# Substitutions in a minibinder against a bacterial DUF892 protein

The binder covered a surface formed by two helical stretches of a bacterial DUF892 domain-containing protein. One offered a proline, leucines and glutamines, and the other an isoleucine and a tryptophan among small and charged side chains.

Target sequence: MTVHLAHYLGLLHRAQLTLADAFRQVAAAHGDEPDIDLLCRQQAERCDDHAARLEPFARRYAEDAPEEPERLHSELFRGTRTGGIGLLRDLQDLYLMAAECDVCWTVVGQAARGVRDRDLIEVVTSCDAETAIQLAWLRTRMKAAAPQALVVAD

Starting sequence of the 69-residue minibinder: SEERAKAIMRFLGEMLGLAKASGSPKVIRSALAYLSKKREEKSRSDSESAKAVIRAINRYMEQLEAMLQ

Here is the predicted structure of the unmutated complex.
């Protein structure tokens, strides 16, 4: 049976939508950083696309109890912060949330191979690659922000 | 790897479009810095996909640099 796969698809779907919302909140809170405003909104749209691409598979593997008993790390995000240190911490939160999504892509991908669902394998492979790009960008942006936030700023 | 190249190319293309639409020198310079770093990373590979990414980066940087003139 594929009850646990359906459960993980639901977790990943929710994690993607939660990450999209967090990207939008960070863009709104740090609009004085034009690259943050624009690129975080771009990445929120990628997360929405990933969630949308998962929806047919949530239906394919549907289960009777859609509410999740498990807590996502992304659900501990409680909003954004201010100032230079606030931006750095918000980028860190986004990175950790994207890493949770990345782990879920890995797990779901292995399950998709196990059930031989070639359509799901294709979706996972494509979305996982984009999540990897998000992680790389966030790491680079944190590197750029850290000297000013941790050493120079008052 | 082919999916990673597709993902990188989508990201770079969307970043170029947003940077151009912004018209902001600050955003354009941030995009150029990212493109330059990504080109350095990809130059360590001789794969055809890495070469394709580098060619796109070069075209995008030329366009963005022209906007700063």
């Amino acid at each position: 049976m594929t009850v646990h796969l359906a459960h993980y698809l639901g977790l990943l779907h929710r994690a993607q939508l939660t990450l999209a919302d967090a990207f939008r909140q960070v863009a709104a809170a740090h609009g004085d950083e034009p690259d943050i405003d624009l690129l975080c909104r771009q990445q929120a749209e990628r997360c929405d696309d990933h969630a949308a691409r998962l929806e047919p598979f949530a239906r394919r593997y549907a289960e009777d109890a859609p509410e999740e008993p498990e807590r996502l790390h992304s659900e501990l995000f409680r909003g954004t912060r201010t100032g230079g240190i606030g931006l750095l911490r918000d980028l860190q939160d986004l990175y950790l949330m994207a890493a949770e999504c990345d782990v879920c892509w890995t797990v779901v991908g292995q399950a998709a191979r196990g059930v031989r669902d070639r359509d799901l394998i294709e979706v996972v492979t494509s979305c996982d690659a984009e999540t990897a790009i998000q992680l790389a960008w966030l790491r680079t942006r944190m590197k750029a922000a850290a000297p000013q936030a941790l050493v120079v700023a008052d | 790897s082919e999916e990673r190249a597709k993902a990188i190319m989508r990201f770079l293309g969307e970043m170029l479009g947003l940077a151009k639409a912004s018209g902001s020198p600050k955003v354009i310079r941030s995009a150029l810095a990212y493109l330059s770093k990504k080109r350095e990373e990809k130059s360590r590979s001789d794969s055809e996909s890495a070469k394709a990414v580098i060619r796109a980066i070069n075209r995008y940087m030329e366009q963005l640099e022209a906007m700063l003139q």

All structures and outcomes described here were computed, and none was measured in an experiment. Each candidate was compared with its parent, the best design up to that point. Substitutions always refer to the binder.

## 1. F11H + E14F

F11H + E14F was computed to be strongly unfavorable. In the parent's first helix, F11 lay against target Q43, I133 and W137, while E14 hydrogen-bonded to target Q42. The candidate could not be placed reliably on the target, and the pair alone did not show which substitution was responsible.

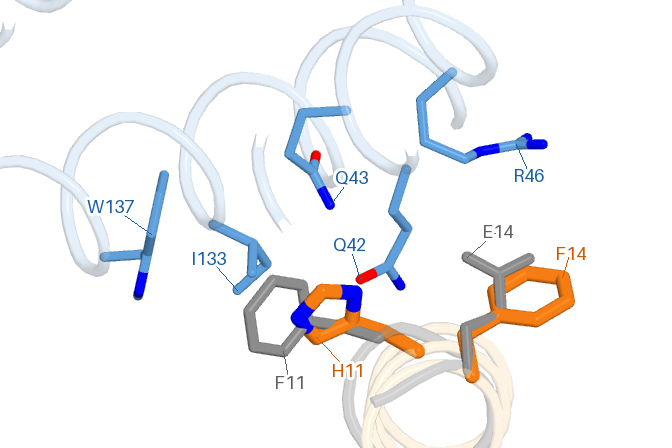
F11H + E14F laid onto the parent's pose, with old side chains in gray, new ones in orange, and target Q42, Q43, R46, I133 and W137 in blue. In every panel, a dashed line is a polar contact in that particular model; a bond that most other predictions lack is treated as absent in the text.

## 2. F11H

On its own, F11H was predicted to weaken binding. Again no dependable pose emerged, but the smaller, more polar histidine was probably a poor replacement for phenylalanine against target I133 and W137. The loss was milder than for the pair, suggesting that E14F had added harm of its own.

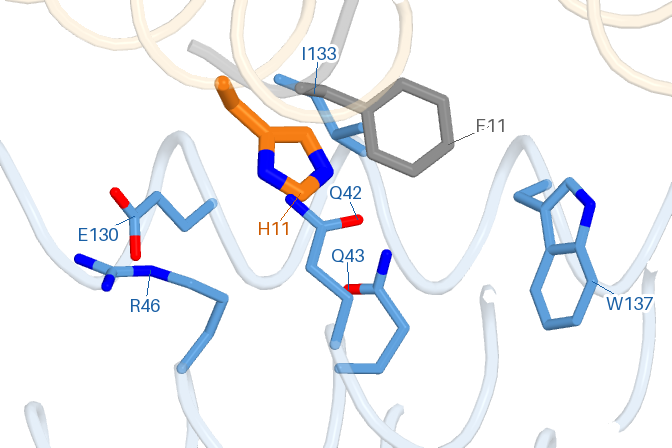
F11H beside target Q42, Q43, R46, E130, I133 and W137.

## 3. S22E

With S22E, the modelled interface deteriorated. This first-helix serine had only grazed target L38, and the candidate's placement was uncertain. A longer, charged side chain may have been hard to accommodate beside that leucine.

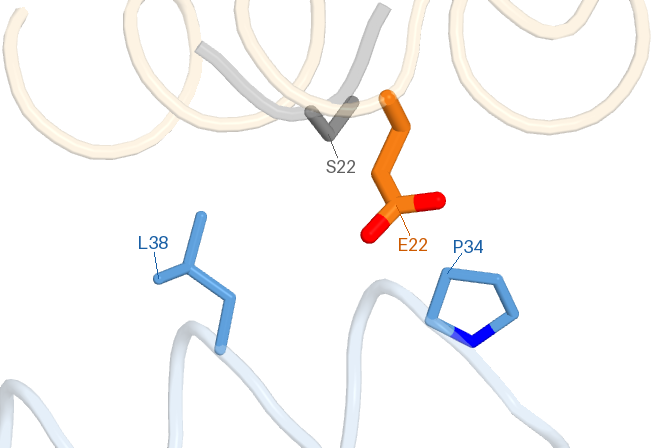
S22E near target P34 and L38.

## 4. S24H

S24H was predicted to strengthen binding greatly. In the loop between the binder's first two helices, serine had scarcely reached target P34, whereas histidine packed against it. Aromatic rings often sit well on proline, which plausibly explained the gain. This candidate became the parent.

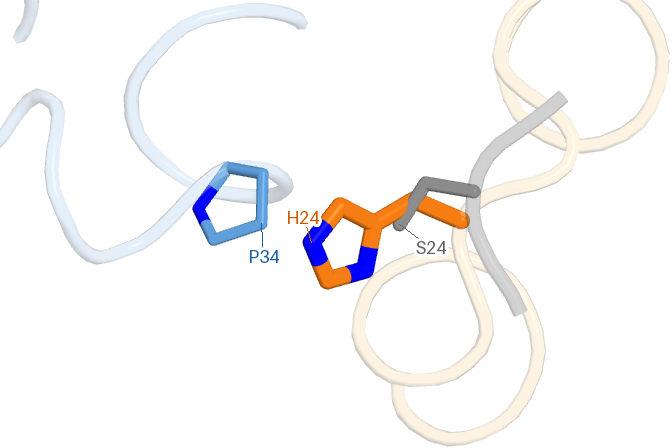
S24H next to target P34.

## 5. E3P + H24F

The modelled interface deteriorated sharply with E3P + H24F. Binder E3 had rested on target T125 and binder H24 on target P34, but the candidate had no trustworthy pose. Proline may have disturbed the start of the first helix, or the loop may have needed histidine's polarity as well as its ring.

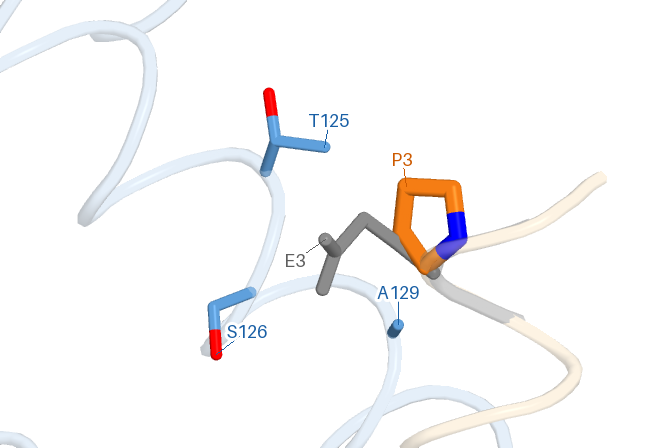
E3P near target T125, S126 and A129.

## 6. K37D

K37D was computed to be highly unfavorable. The lysine, in the binder's second helix, had lain against target T140. Aspartate kept that contact, added a hydrogen bond to it and formed a salt bridge with target K143. These apparently attractive contacts did not explain the result, a reminder that a new salt bridge does not guarantee a better design.

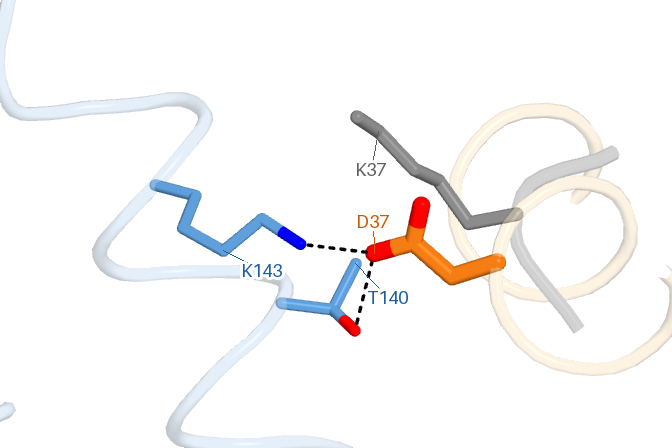
K37D with target T140 and K143.

## 7. R4V + L18P

R4V + L18P was predicted to weaken binding severely. Binder R4 had contacted target A129 and A132, and binder L18 had nestled among target L38, L39 and Q42. No reliable pose was found. Proline within a helix removes a backbone hydrogen bond, making L18P the likelier culprit, although neither substitution was tested alone.

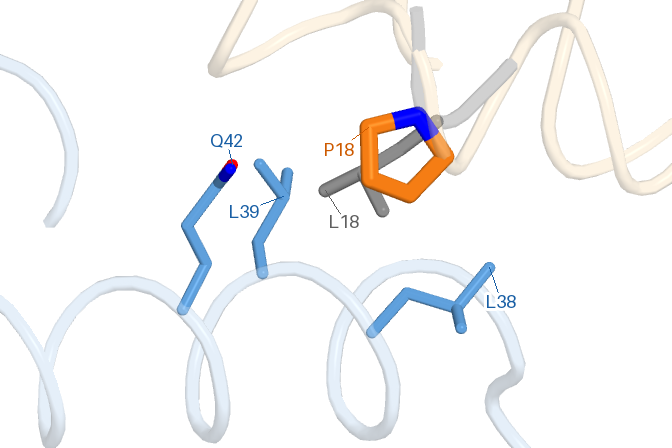
L18P laid onto the parent's pose, with target L38, L39 and Q42.

## 8. E14G + L18A

For E14G + L18A, the computed effect was very unfavorable. Binder position 14 went from packing against target Q42 to hardly touching it, and the alanine reached target L38 but no longer L39 or Q42. Binder K26 also lost its contact with target P34. Thinner packing, perhaps compounded by glycine's low helix propensity, was a reasonable explanation.

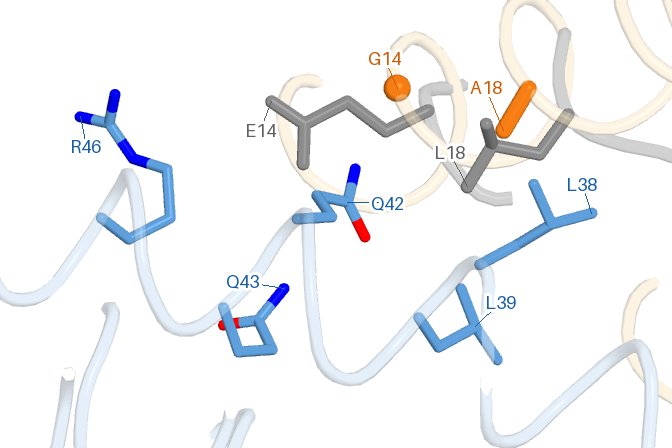
E14G + L18A opposite target L38, L39, Q42, Q43 and R46.

## 9. I8V + Y34H

I8V + Y34H made the modelled interface deteriorate markedly. Valine preserved the first helix's contact with target I133. On the second helix, tyrosine had spanned target W137 and T140, while histidine met only W137. Both side chains shrank, so either could have left this largely nonpolar patch less well covered.

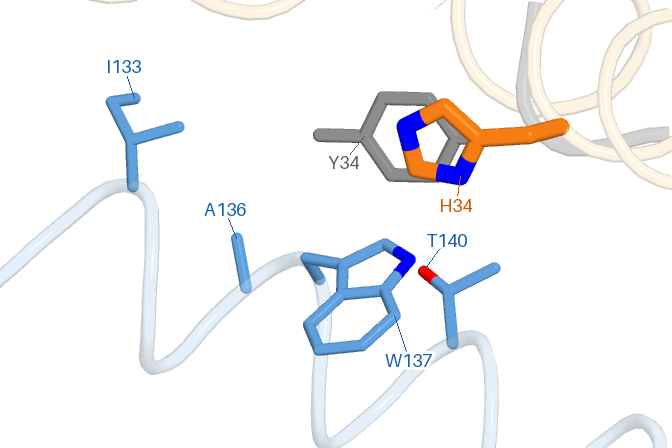
Y34H with target I133, A136, W137 and T140.

## 10. Y34F

Y34F was computed to be favorable. Phenylalanine retained target W137 and T140 and also reached I133 and A136, suggesting that the ring settled better among nonpolar neighbours without its hydroxyl.

Contacts along the binder's first helix shifted too. R4 gained a salt bridge with target D128, A7 moved from target A129 and E130 to S126, and F11 replaced R10 against target R46. Y34F was carried forward alongside S24H.

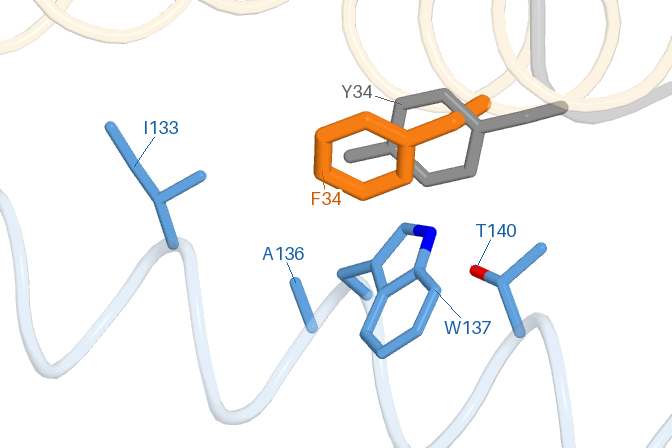
Y34F with target I133, A136, W137 and T140.

## 11. A31M + K38L

The modelled interface improved with A31M + K38L. In the binder's second helix, position 31 made no consistent target contact before or after, while the new leucine packed against target I133, which lysine had only brushed. Binder M15 gained target L39 and W137, binder E41 formed a salt bridge with target R139, and binder F11 lost target Q43.

Better nonpolar coverage of target I133 was a plausible cause, but the methionine could have helped indirectly. Both substitutions entered the parent.

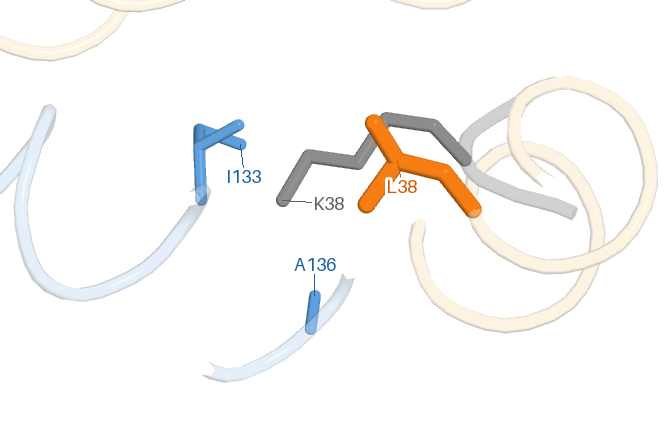
K38L beside target I133 and A136.

## 12. A7N + V27M

A7N + V27M left predicted binding about the same. Asparagine stayed against target S126, as alanine had. In the second helix, methionine kept target D35 but exchanged P34 for L38 and L39. Gains elsewhere, including a backbone hydrogen bond between binder E14 and target Q42, may have been offset by losses such as binder L38 against target I133 and the salt bridge to target R139. The parent was retained.

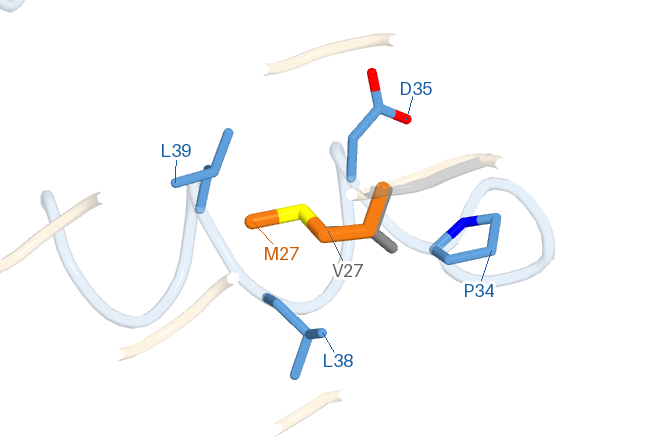
V27M among target P34, D35, L38 and L39.

## 13. R10L

R10L was computed to be roughly neutral. Neither side chain held a steady target contact from this first-helix position, consistent with its tolerance of the change. Binder E14 gained a hydrogen bond to target Q42 without evident benefit, and the substitution was not kept.

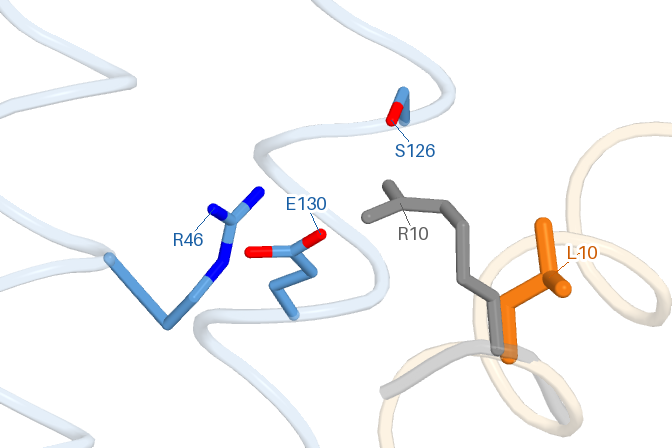
R10L near target R46, S126 and E130.

## 14. E3D + K26L

With E3D + K26L, the modelled interface was about as good as before. Binder E3 had sat near the like-charged target E122, while aspartate just grazed target T125. Leucine lay against target P34 as lysine had. Other shifts, including a new hydrogen bond from binder R10 to target S126, brought no clear advantage, so the parent stood.

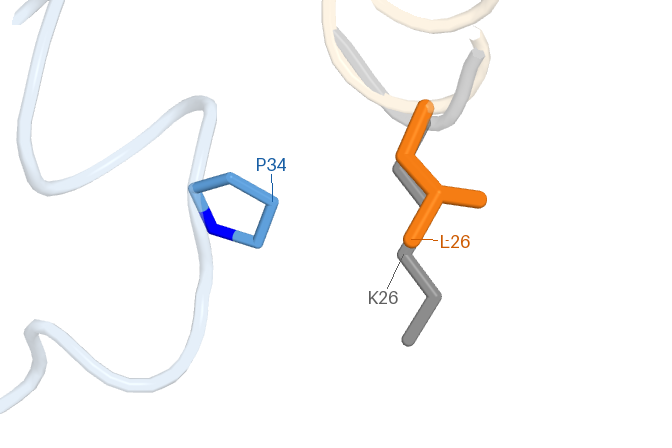
K26L next to target P34.

## 15. K26E

K26E made no appreciable difference to predicted binding and was not adopted. Glutamate, like lysine and leucine, rested on target P34. This second-helix contact probably relied on side-chain carbons, with charge mattering little.

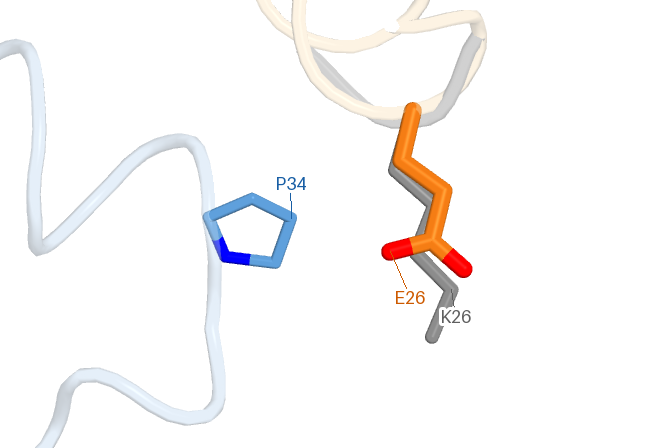
K26E next to target P34.

## 16. R4Y + S22F

R4Y + S22F was predicted to weaken binding substantially. Tyrosine touched target A132, giving up arginine's salt bridge with target D128 and its packing against A129. Phenylalanine met target L38 more fully than serine had, but binder F11 lost target Q42 and R46, and binder A7 shifted back to target A129 and E130. The lost salt bridge, or displacement of the first helix by either ring, could have been responsible.

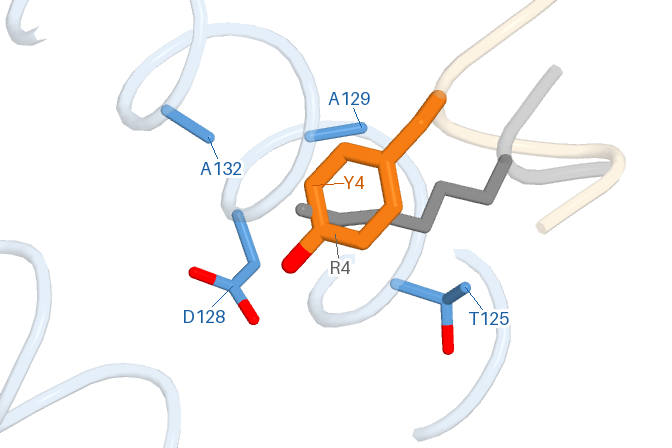
R4Y with target T125, D128, A129 and A132.

## The resulting design and the target's preferences

The best design combined S24H + A31M + Y34F + K38L. It was computed to be far more favorable than the start, with a confidently predicted interface.

Final sequence: SEERAKAIMRFLGEMLGLAKASGHPKVIRSMLAFLSKLREEKSRSDSESAKAVIRAINRYMEQLEAMLQ

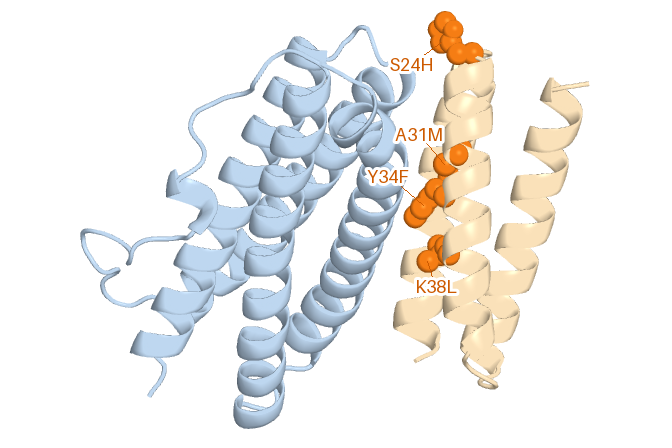
The final complex, with the target in pale blue, the binder in pale orange and side chains that differ from the start as orange spheres.

The predictions favored a nonpolar centre, with binder I8, F11, M15, F34 and L38 covering the patch around target I133 and W137. Phenylalanine was preferred to histidine at binder position 11 and to tyrosine at 34, whereas binder M31 and L38 were supported only as a pair. On the other target helix, the favored arrangement placed binder H24 against target P34 and binder L18 against target L38 and Q42.

Around this packing, binder R4, E14 and E41 formed modelled salt bridges with target D128, R46 and R139, respectively, though their individual worth was not isolated. Binder positions 7, 10, 26 and 27 tolerated the replacements tried.

The predictions argued directly against F11H, S22E and K37D. From paired substitutions only, they also discouraged prolines in the first helix, smaller side chains at binder positions 8, 14 and 18, histidine at 34, phenylalanine at 24, and aromatic rings at 4, 14 and 22.